The target is a SirB1 N-terminal domain-containing protein from unclassified Candidatus Rokubacteria.

Target sequence: MLVRRLGIPITLSVVTMEVGRRVGLAVEGVGLPAHFVVAAAVDGAQVVMDPFGGGRAIDRSEAEAIVARAAGRPVKLTDAHFAKATRAEIVTRMLNNLKGIYAHRRQWEKALAVIDRLLVIEEGDADLLRERASALVRLRRKTAPLN

Starting minibinder sequence: MSRSSSRSSLEMLQEVARFLPNAASRRNPEEFRRSVFQLLEFFGEDGDDDDDSEEIIELLAEQFEQ

Here is the predicted structure of the unmutated complex.
């Protein structure tokens, strides 16, 4: 359910990043504590923008206020917090959201497909392997060998 | 237009980001998904990294369906 809290912010951020790429602007994801935003390099400076907040440019102080509200405690942000989120990290967040949804809805075929995609990124992850085995058991109770 | 292009692209991107949350809240998921993909096709460029773009677009479609 934590993943569902971030589903809309990361979704809007990803659309923003993809449009940015297509118009030739380097837009990166920025994974803040309990929140997700984007940053663009404009004239050698980073401009941080919150697509969930209507695309408003925010400074460090505003970002700290947003994070503090979301985390329920004061958080001092450092340059490390504004590091570029990797593609793998973004895809992992989106896949974890879908995994939670499909498991909650008992859509085990879709949950298994998502778990397999996560294992490509997080090879050998013990928790994912256990979840995969559990999903297979639940799926096999209902499927004929032809499927 | 090379020096001002980054600033113009940022302004256009902010306009897109300003309206996305409202459109998402008012449309059915399929209409919103279609609008997003039309937007991405409109801004497409030659030589896209096909596995990167396709995976993210597919994930967006799945997220919007939920």
């Amino acid at each position: 359910m934590l993943v569902r809290r971030l589903g809309i912010p990361i979704t809007l951020s990803v659309v923003t990043m993809e449009v940015g790429r297509r118009v030739g602007l380097a837009v990166e994801g920025v994974g803040l504590p309990a929140h997700f935003v984007v940053a663009a390099a404009v004239d050698g400076a980073q401009v941080v923008m919150d697509p969930f907040g209507g695309g408003r440019a925010i400074d460090r102080s505003e970002a700290e206020a947003i994070v503090a509200r979301a985390a329920g405690r004061p958080v001092k942000l450092t340059d490390a917090h504004f590091a570029k989120a990797t593609r793998a990290e973004i895809v992992t967040r989106m896949l974890n959201n879908l995994k939670g949804i499909y498991a909650h809805r008992r859509q085990w075929e879709k949950a298994l497909a998502v778990i397999d995609r996560l294992l490509v990124i997080e090879e050998g992850d013990a928790d994912l392997l256990r979840e995969r085995a559990s999903a297979l058991v639940r799926l096999r109770r209902k499927t004929a060998p032809l499927n | 237009m090379s020096r001002s292009s980054s600033r113009s692209s940022l302004e256009m991107l902010q306009e897109v980001a300003r309206f996305l949350p409202n459109a998402a809240s008012r449309r059915n998921p399929e209409e919103f998904r279609r609008s997003v993909f039309q937007l991405l096709e409109f801004f497409g460029e030659d030589g896209d990294d096909d596995d990167d773009s396709e995976e993210i677009i597919e994930l967006l479609a799945e997220q919007f369906e939920q």

Nothing here is measured; every structure and every effect on binding is a computed prediction.

Applied to the starting design, D52N/Q63R is predicted to disfavor binding. Originally, D52 forms a salt bridge with target R87, and Q63 hydrogen-bonds to target N97 and the M94 backbone. The variant cannot be placed reliably, so its contacts are unknown. The starting design remains the template, the best design so far, from which the next variant is made.

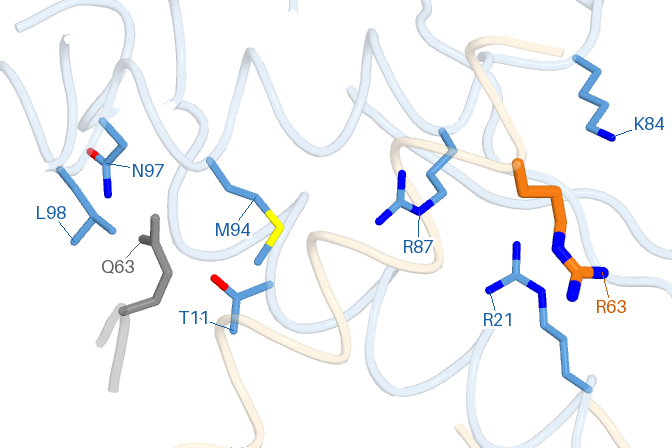
Q63R overlaid on the earlier pose, with the old side chain gray, the new one orange and target residues, including M94, N97 and L98, blue. Dashes in these pictures mark polar contacts in a single prediction; the description keeps to bonds found in a majority of the models.

Within the binder, I56F/F64L greatly increases predicted affinity. In helix 3, I56 only grazes the target, whereas F56 rests against target R87, I90 and V91. Position 64 largely withdraws from target T11. The ring plausibly fills an underused surface, although neither substitution is tested alone. Both enter the template.

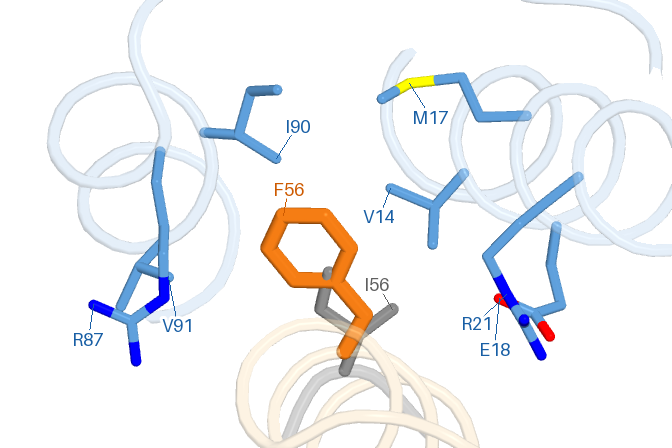
I56F beside target R87, I90 and V91.

It would seem that P21R leaves modelled affinity higher. R21 keeps the proline's contact with target L12, reaches target F52 and G54, and hydrogen-bonds to the F52 backbone. Longer reach probably helps, as may removing a proline from helix 1. The substitution is carried forward.

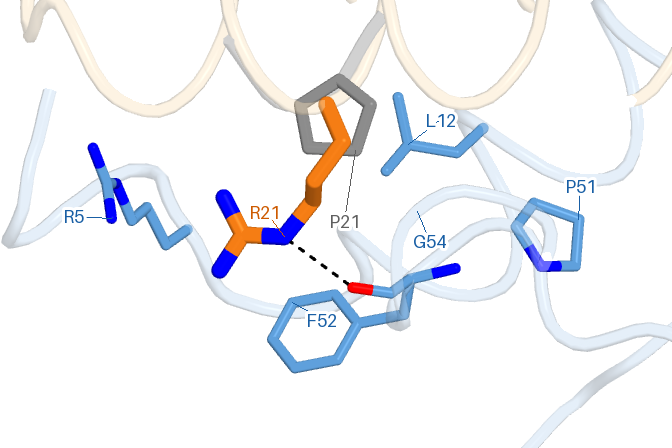
P21R with target L12, F52 and G54.

All told, the V36L/L40P variant is expected to bind much more weakly. In the template, V36 contacts target V15, while L40 lies against target E18 and R22, its backbone hydrogen-bonding to R22. No dependable pose emerges, possibly because proline disrupts helix 2, though V36L may contribute. Both are dropped.

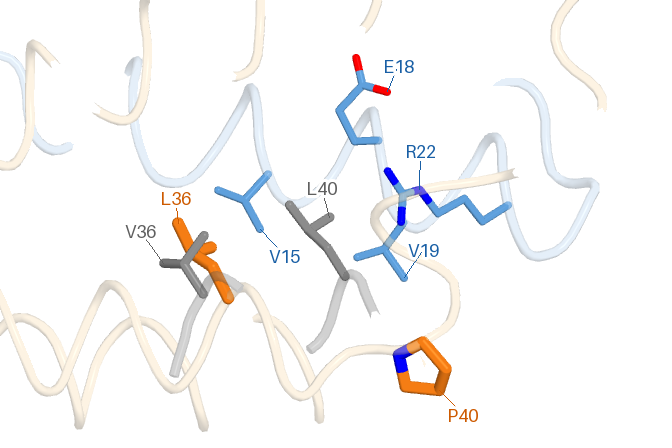
V36L/L40P overlaid on the earlier pose, near target V15, E18, V19 and R22.

F32L seems binding-neutral in the prediction. F32 contacts target T11 and L12, whereas the smaller leucine only brushes target I8 and L12. The ring appears dispensable, but the template stays unchanged.

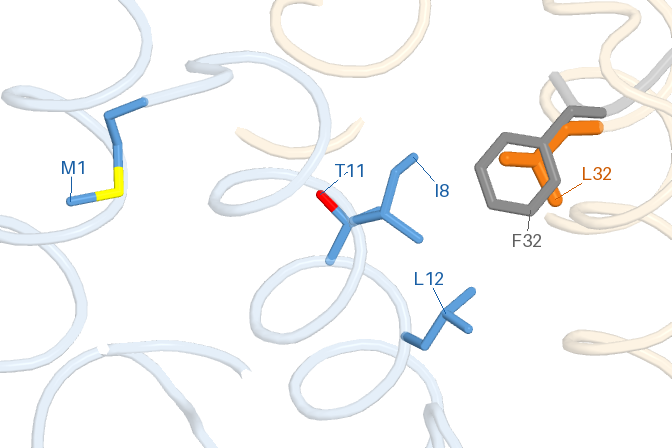
F32L near target I8, T11 and L12.

Applied to the template, D46N/L59E disfavors predicted binding and is set aside. N46 loses the aspartate's salt bridge to target R22. E59 exchanges contacts with target V91 and M94 for L98 and a salt bridge to R117, while binder D52 loses target R87. The new charge pair apparently cannot offset these losses.

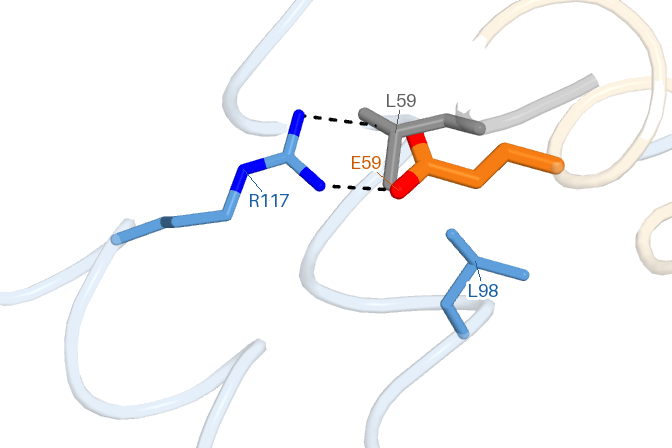
L59E with target L98 and R117, the old binder overlaid on the new pose.

The L13E change sharply decreases computed affinity and is rejected. L13 sits against target V19, G20 and L25. The variant has no trustworthy pose, but the likely cost is placing a charge on this nonpolar patch.

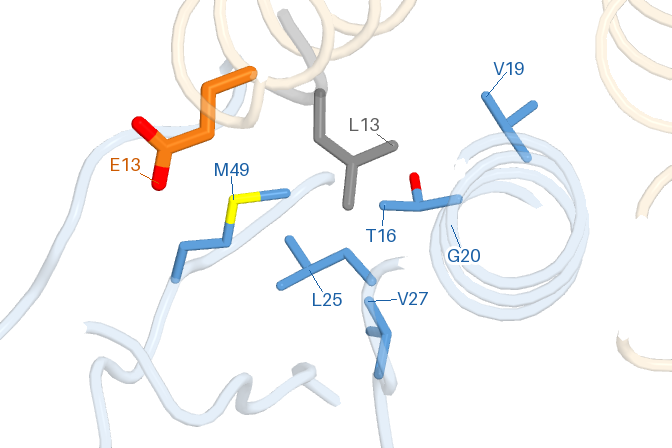
L13E overlaid on the earlier pose, among target V19, G20 and L25.

It appears that S9K/Q63M leaves predicted affinity higher. K9 retains contact with target L25 and adds hydrogen bonds to the target backbone at V23 and G24, a helix end where positive charge is generally welcome. M63 trades a hydrogen bond to target T11 for packing against target M94, N97 and L98. Either could account for the gain, and both join the template.

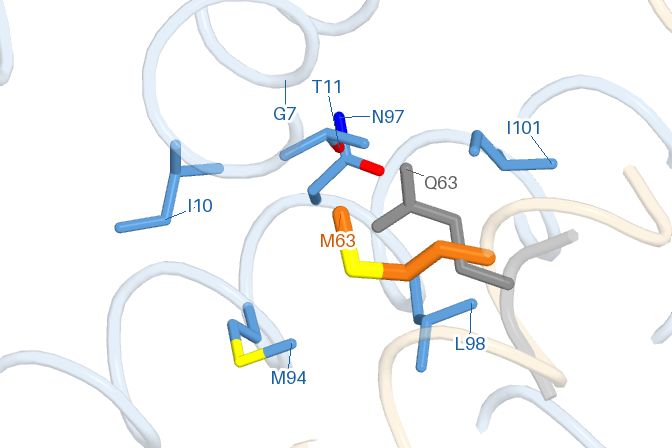
Q63M with target T11, M94, N97 and L98.

Overall, the S53D/L59F variant is modelled to bind more weakly. D53 replaces serine's hydrogen bonds to target E18 and R21 with a salt bridge to target R22. F59 leaves target V91 for L95 and L98, and binder D52 loses its bridge to target R87. This pairing cannot separate the causes, and neither substitution is kept.

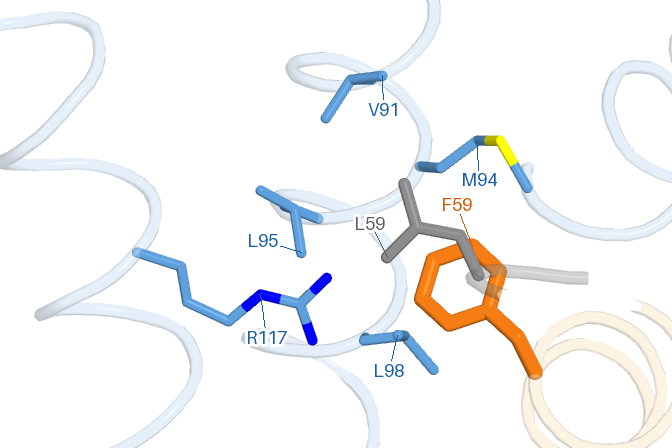
L59F among target V91, M94, L95 and L98.

Q14V/A17L seems to hurt predicted binding and is discarded. V14 loses glutamine's contact with target M49 and its hydrogen bond to the target G55 backbone. L17 adds target T16 and G55, but binder V16 and L39 both lose target V19, suggesting that the pair disturbs neighboring packing.

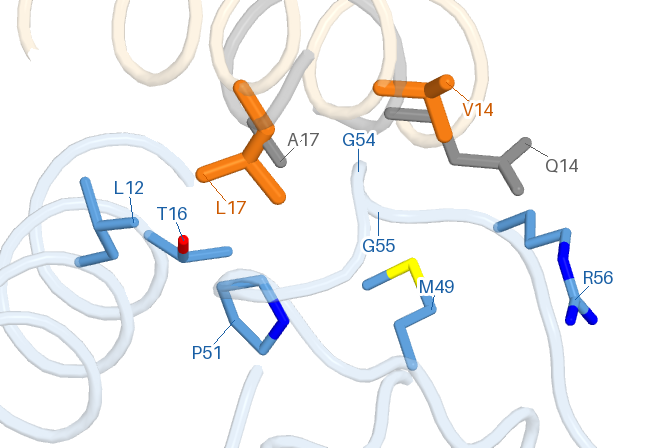
Q14V/A17L near target T16, M49, P51 and G55.

Applied to the template, S4H/R18A is computed to be binding-neutral and is not adopted. H4 loses a hydrogen bond to target D43, and position 18 only skims the target near G54 with either side chain. Both positions appear peripheral.

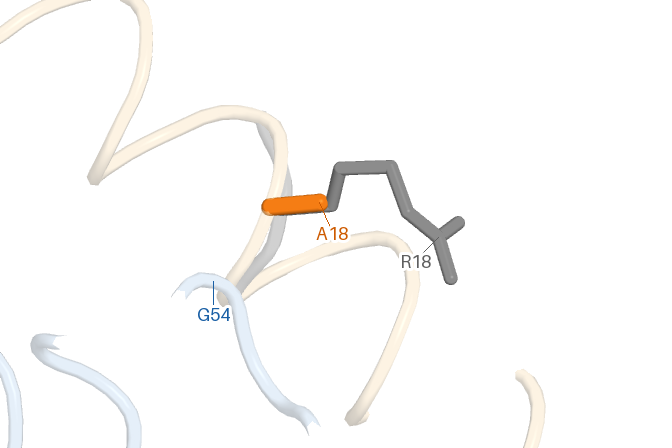
R18A beside target G54.

Within the binder, S53D/L60V decreases predicted affinity. D53 forms a salt bridge with target R21 but brings its negative charge close to target E18, formerly a hydrogen-bond partner. V60 keeps target V15 and adds V14. Repulsion is a plausible cause, and the template stands.

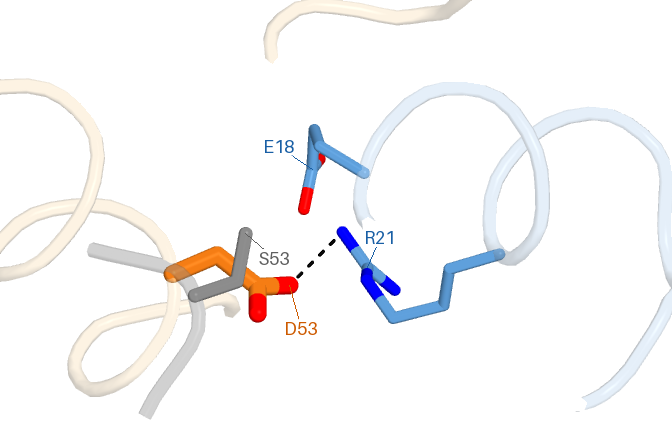
S53D with target E18 and R21.

It would seem that A23V leaves modelled affinity where it was. Neither side chain touches the target consistently. Binder V16 and L39 again lose target V19, so that loss alone is unlikely to explain the Q14V/A17L result. A23 is retained.

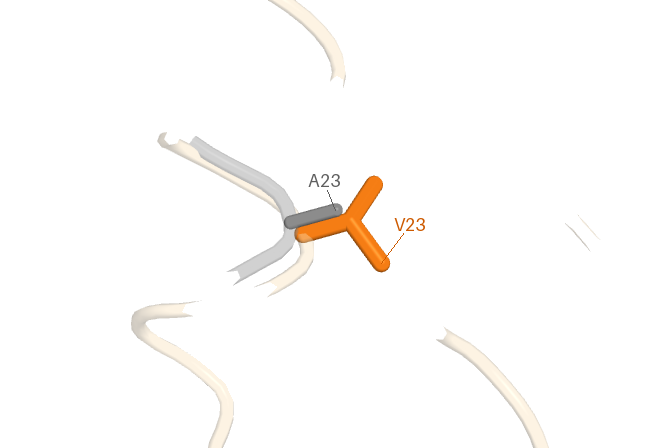
A23V, with no target residue near enough to be drawn.

All told, the E45G/S53D variant is predicted to bind more weakly and is dropped. G45 gives up only a marginal contact with target R22. D53 bridges to target R21 and R87 but again approaches target E18, while binder D52 loses R87. Suspicion falls on the aspartate, although glycine could also loosen the loop.

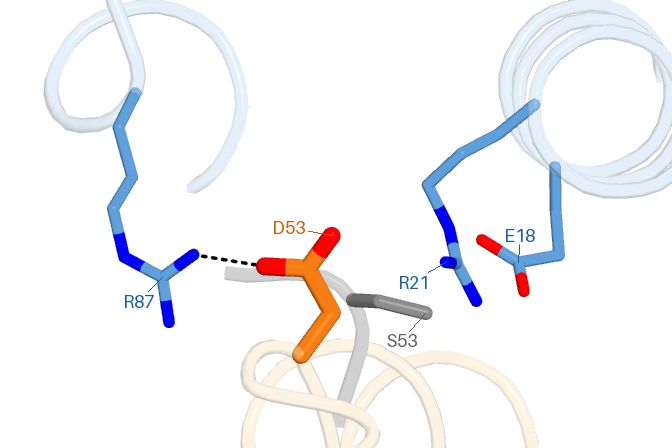
S53D among target E18, R21 and R87.

L59F alone seems to hurt predicted binding severely. The ring contacts target M94 and L95 but abandons V91. Binder D52 loses its bridge to target R87, and binder S53 its hydrogen bond to target E18. Phenylalanine is probably too bulky for helix 3 to seat as before, and L59 stays.

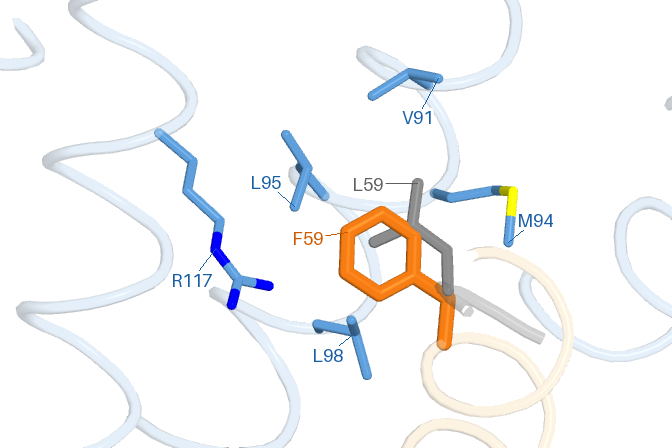
L59F beside target V91, M94 and L95.

Applied to the template, L60V is binding-neutral in the model and is not kept. Valine holds target V15 and adds V14 and M94 without benefit. This implicates S53D in the S53D/L60V loss. Its cost seems to depend on context, however, since S53D/L59F suffers less than L59F alone.

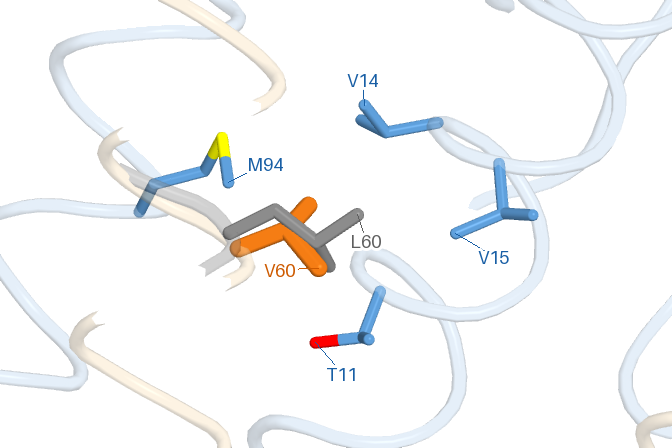
L60V with target V14, V15 and M94.

The K9S/L60F change greatly decreases expected affinity and is rejected. S9 forfeits the hydrogen bonds to the backbone of target V23 and G24. F60 spreads across target T11, V14, V15 and M94, while binder S53 loses its hydrogen bonds to target E18 and R21. Both lysine removal and crowding by the ring may contribute.

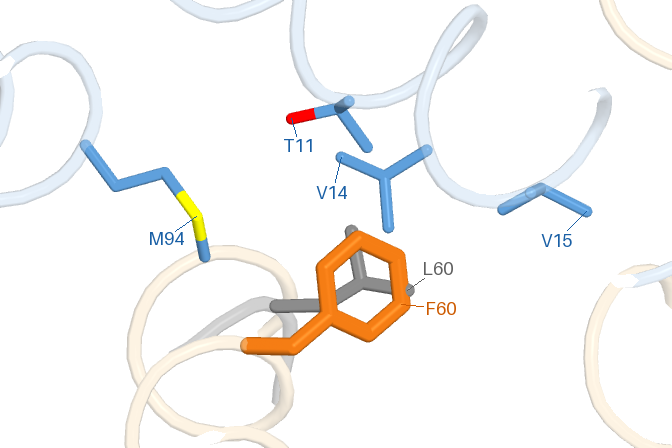
L60F among target T11, V14, V15 and M94.

It appears that A17S/Q66E leaves predicted affinity unchanged. S17 keeps target P51 and adds a hydrogen bond to target T16. E66 forms a salt bridge with target R105 in place of glutamine's packing and hydrogen bonds across target I101, Y102 and R105. Gains and losses may cancel, and the template is retained.

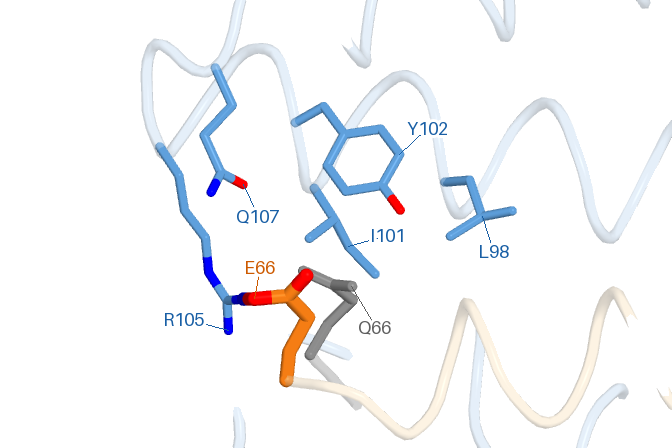
Q66E near target I101, Y102 and R105.

Overall, the L10Y/A17Q variant is computed to bind far more weakly and is discarded. L10 nestles against target V42 and V47, whereas tyrosine scarcely reaches V42. Q17 contacts target M49 and hydrogen-bonds to the G55 backbone, but the binder shifts and its K9 loses target V23. One or both larger side chains may not fit the original pose.

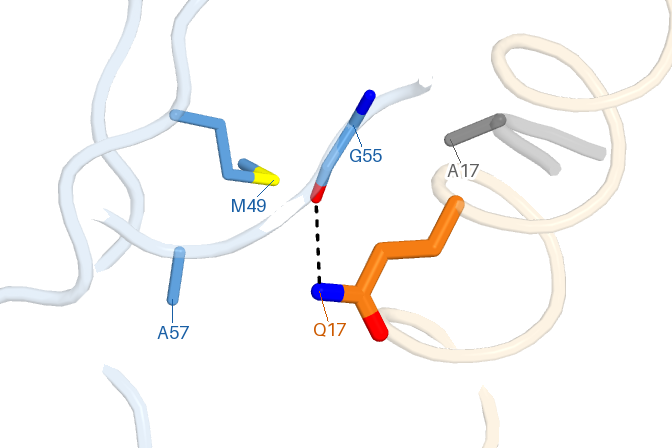
A17Q with target M49, G55 and A57, the old binder overlaid on the new pose.

The best design carries S9K/P21R/I56F/Q63M/F64L. It is predicted to bind far better than the start, with a confidently modelled interface.

Final sequence: MSRSSSRSKLEMLQEVARFLRNAASRRNPEEFRRSVFQLLEFFGEDGDDDDDSEEFIELLAEMLEQ

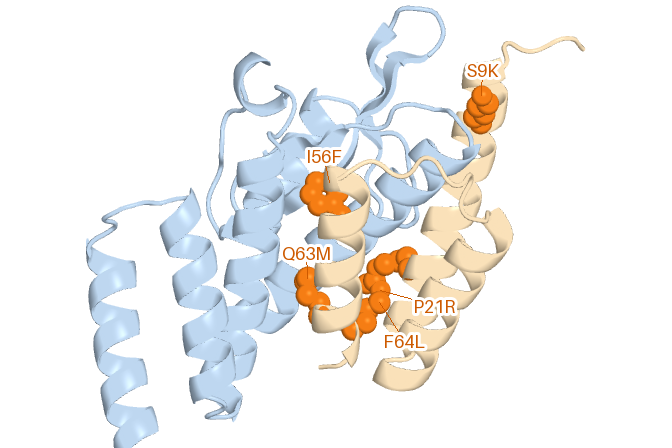
The final complex, with the target pale blue, the binder pale orange and side chains that differ from the start as orange spheres.

The predictions favor a closely fitted nonpolar interface edged by hydrogen bonds. In helix 1, this means leucines at 10 and 13, facing target V42/V47 and V19/G20, and arginine at 21 reaching the target F52 backbone. Helix 2 supplies hydrophobic V36, L40 and F43 along target V15 to V23. Helix 3 favors leucine at 59 against target V91 and M94, and accepts leucine or valine at 60. An aromatic residue at 56 is favored together with L64, as is lysine at 9 together with methionine at 63. The best design also keeps acidic D52 against target R87 and small, neutral S53 bonded to target E18 and R21.

The predictions disfavor glutamate at binder position 13, phenylalanine at 59 and probably aspartate at 53. Proline at 40, glutamate at 59 and added bulk at 10, 17 or 60 are suspect, though only from paired substitutions. An extra salt bridge or wider contact is generally not favored when it displaces interactions already in place.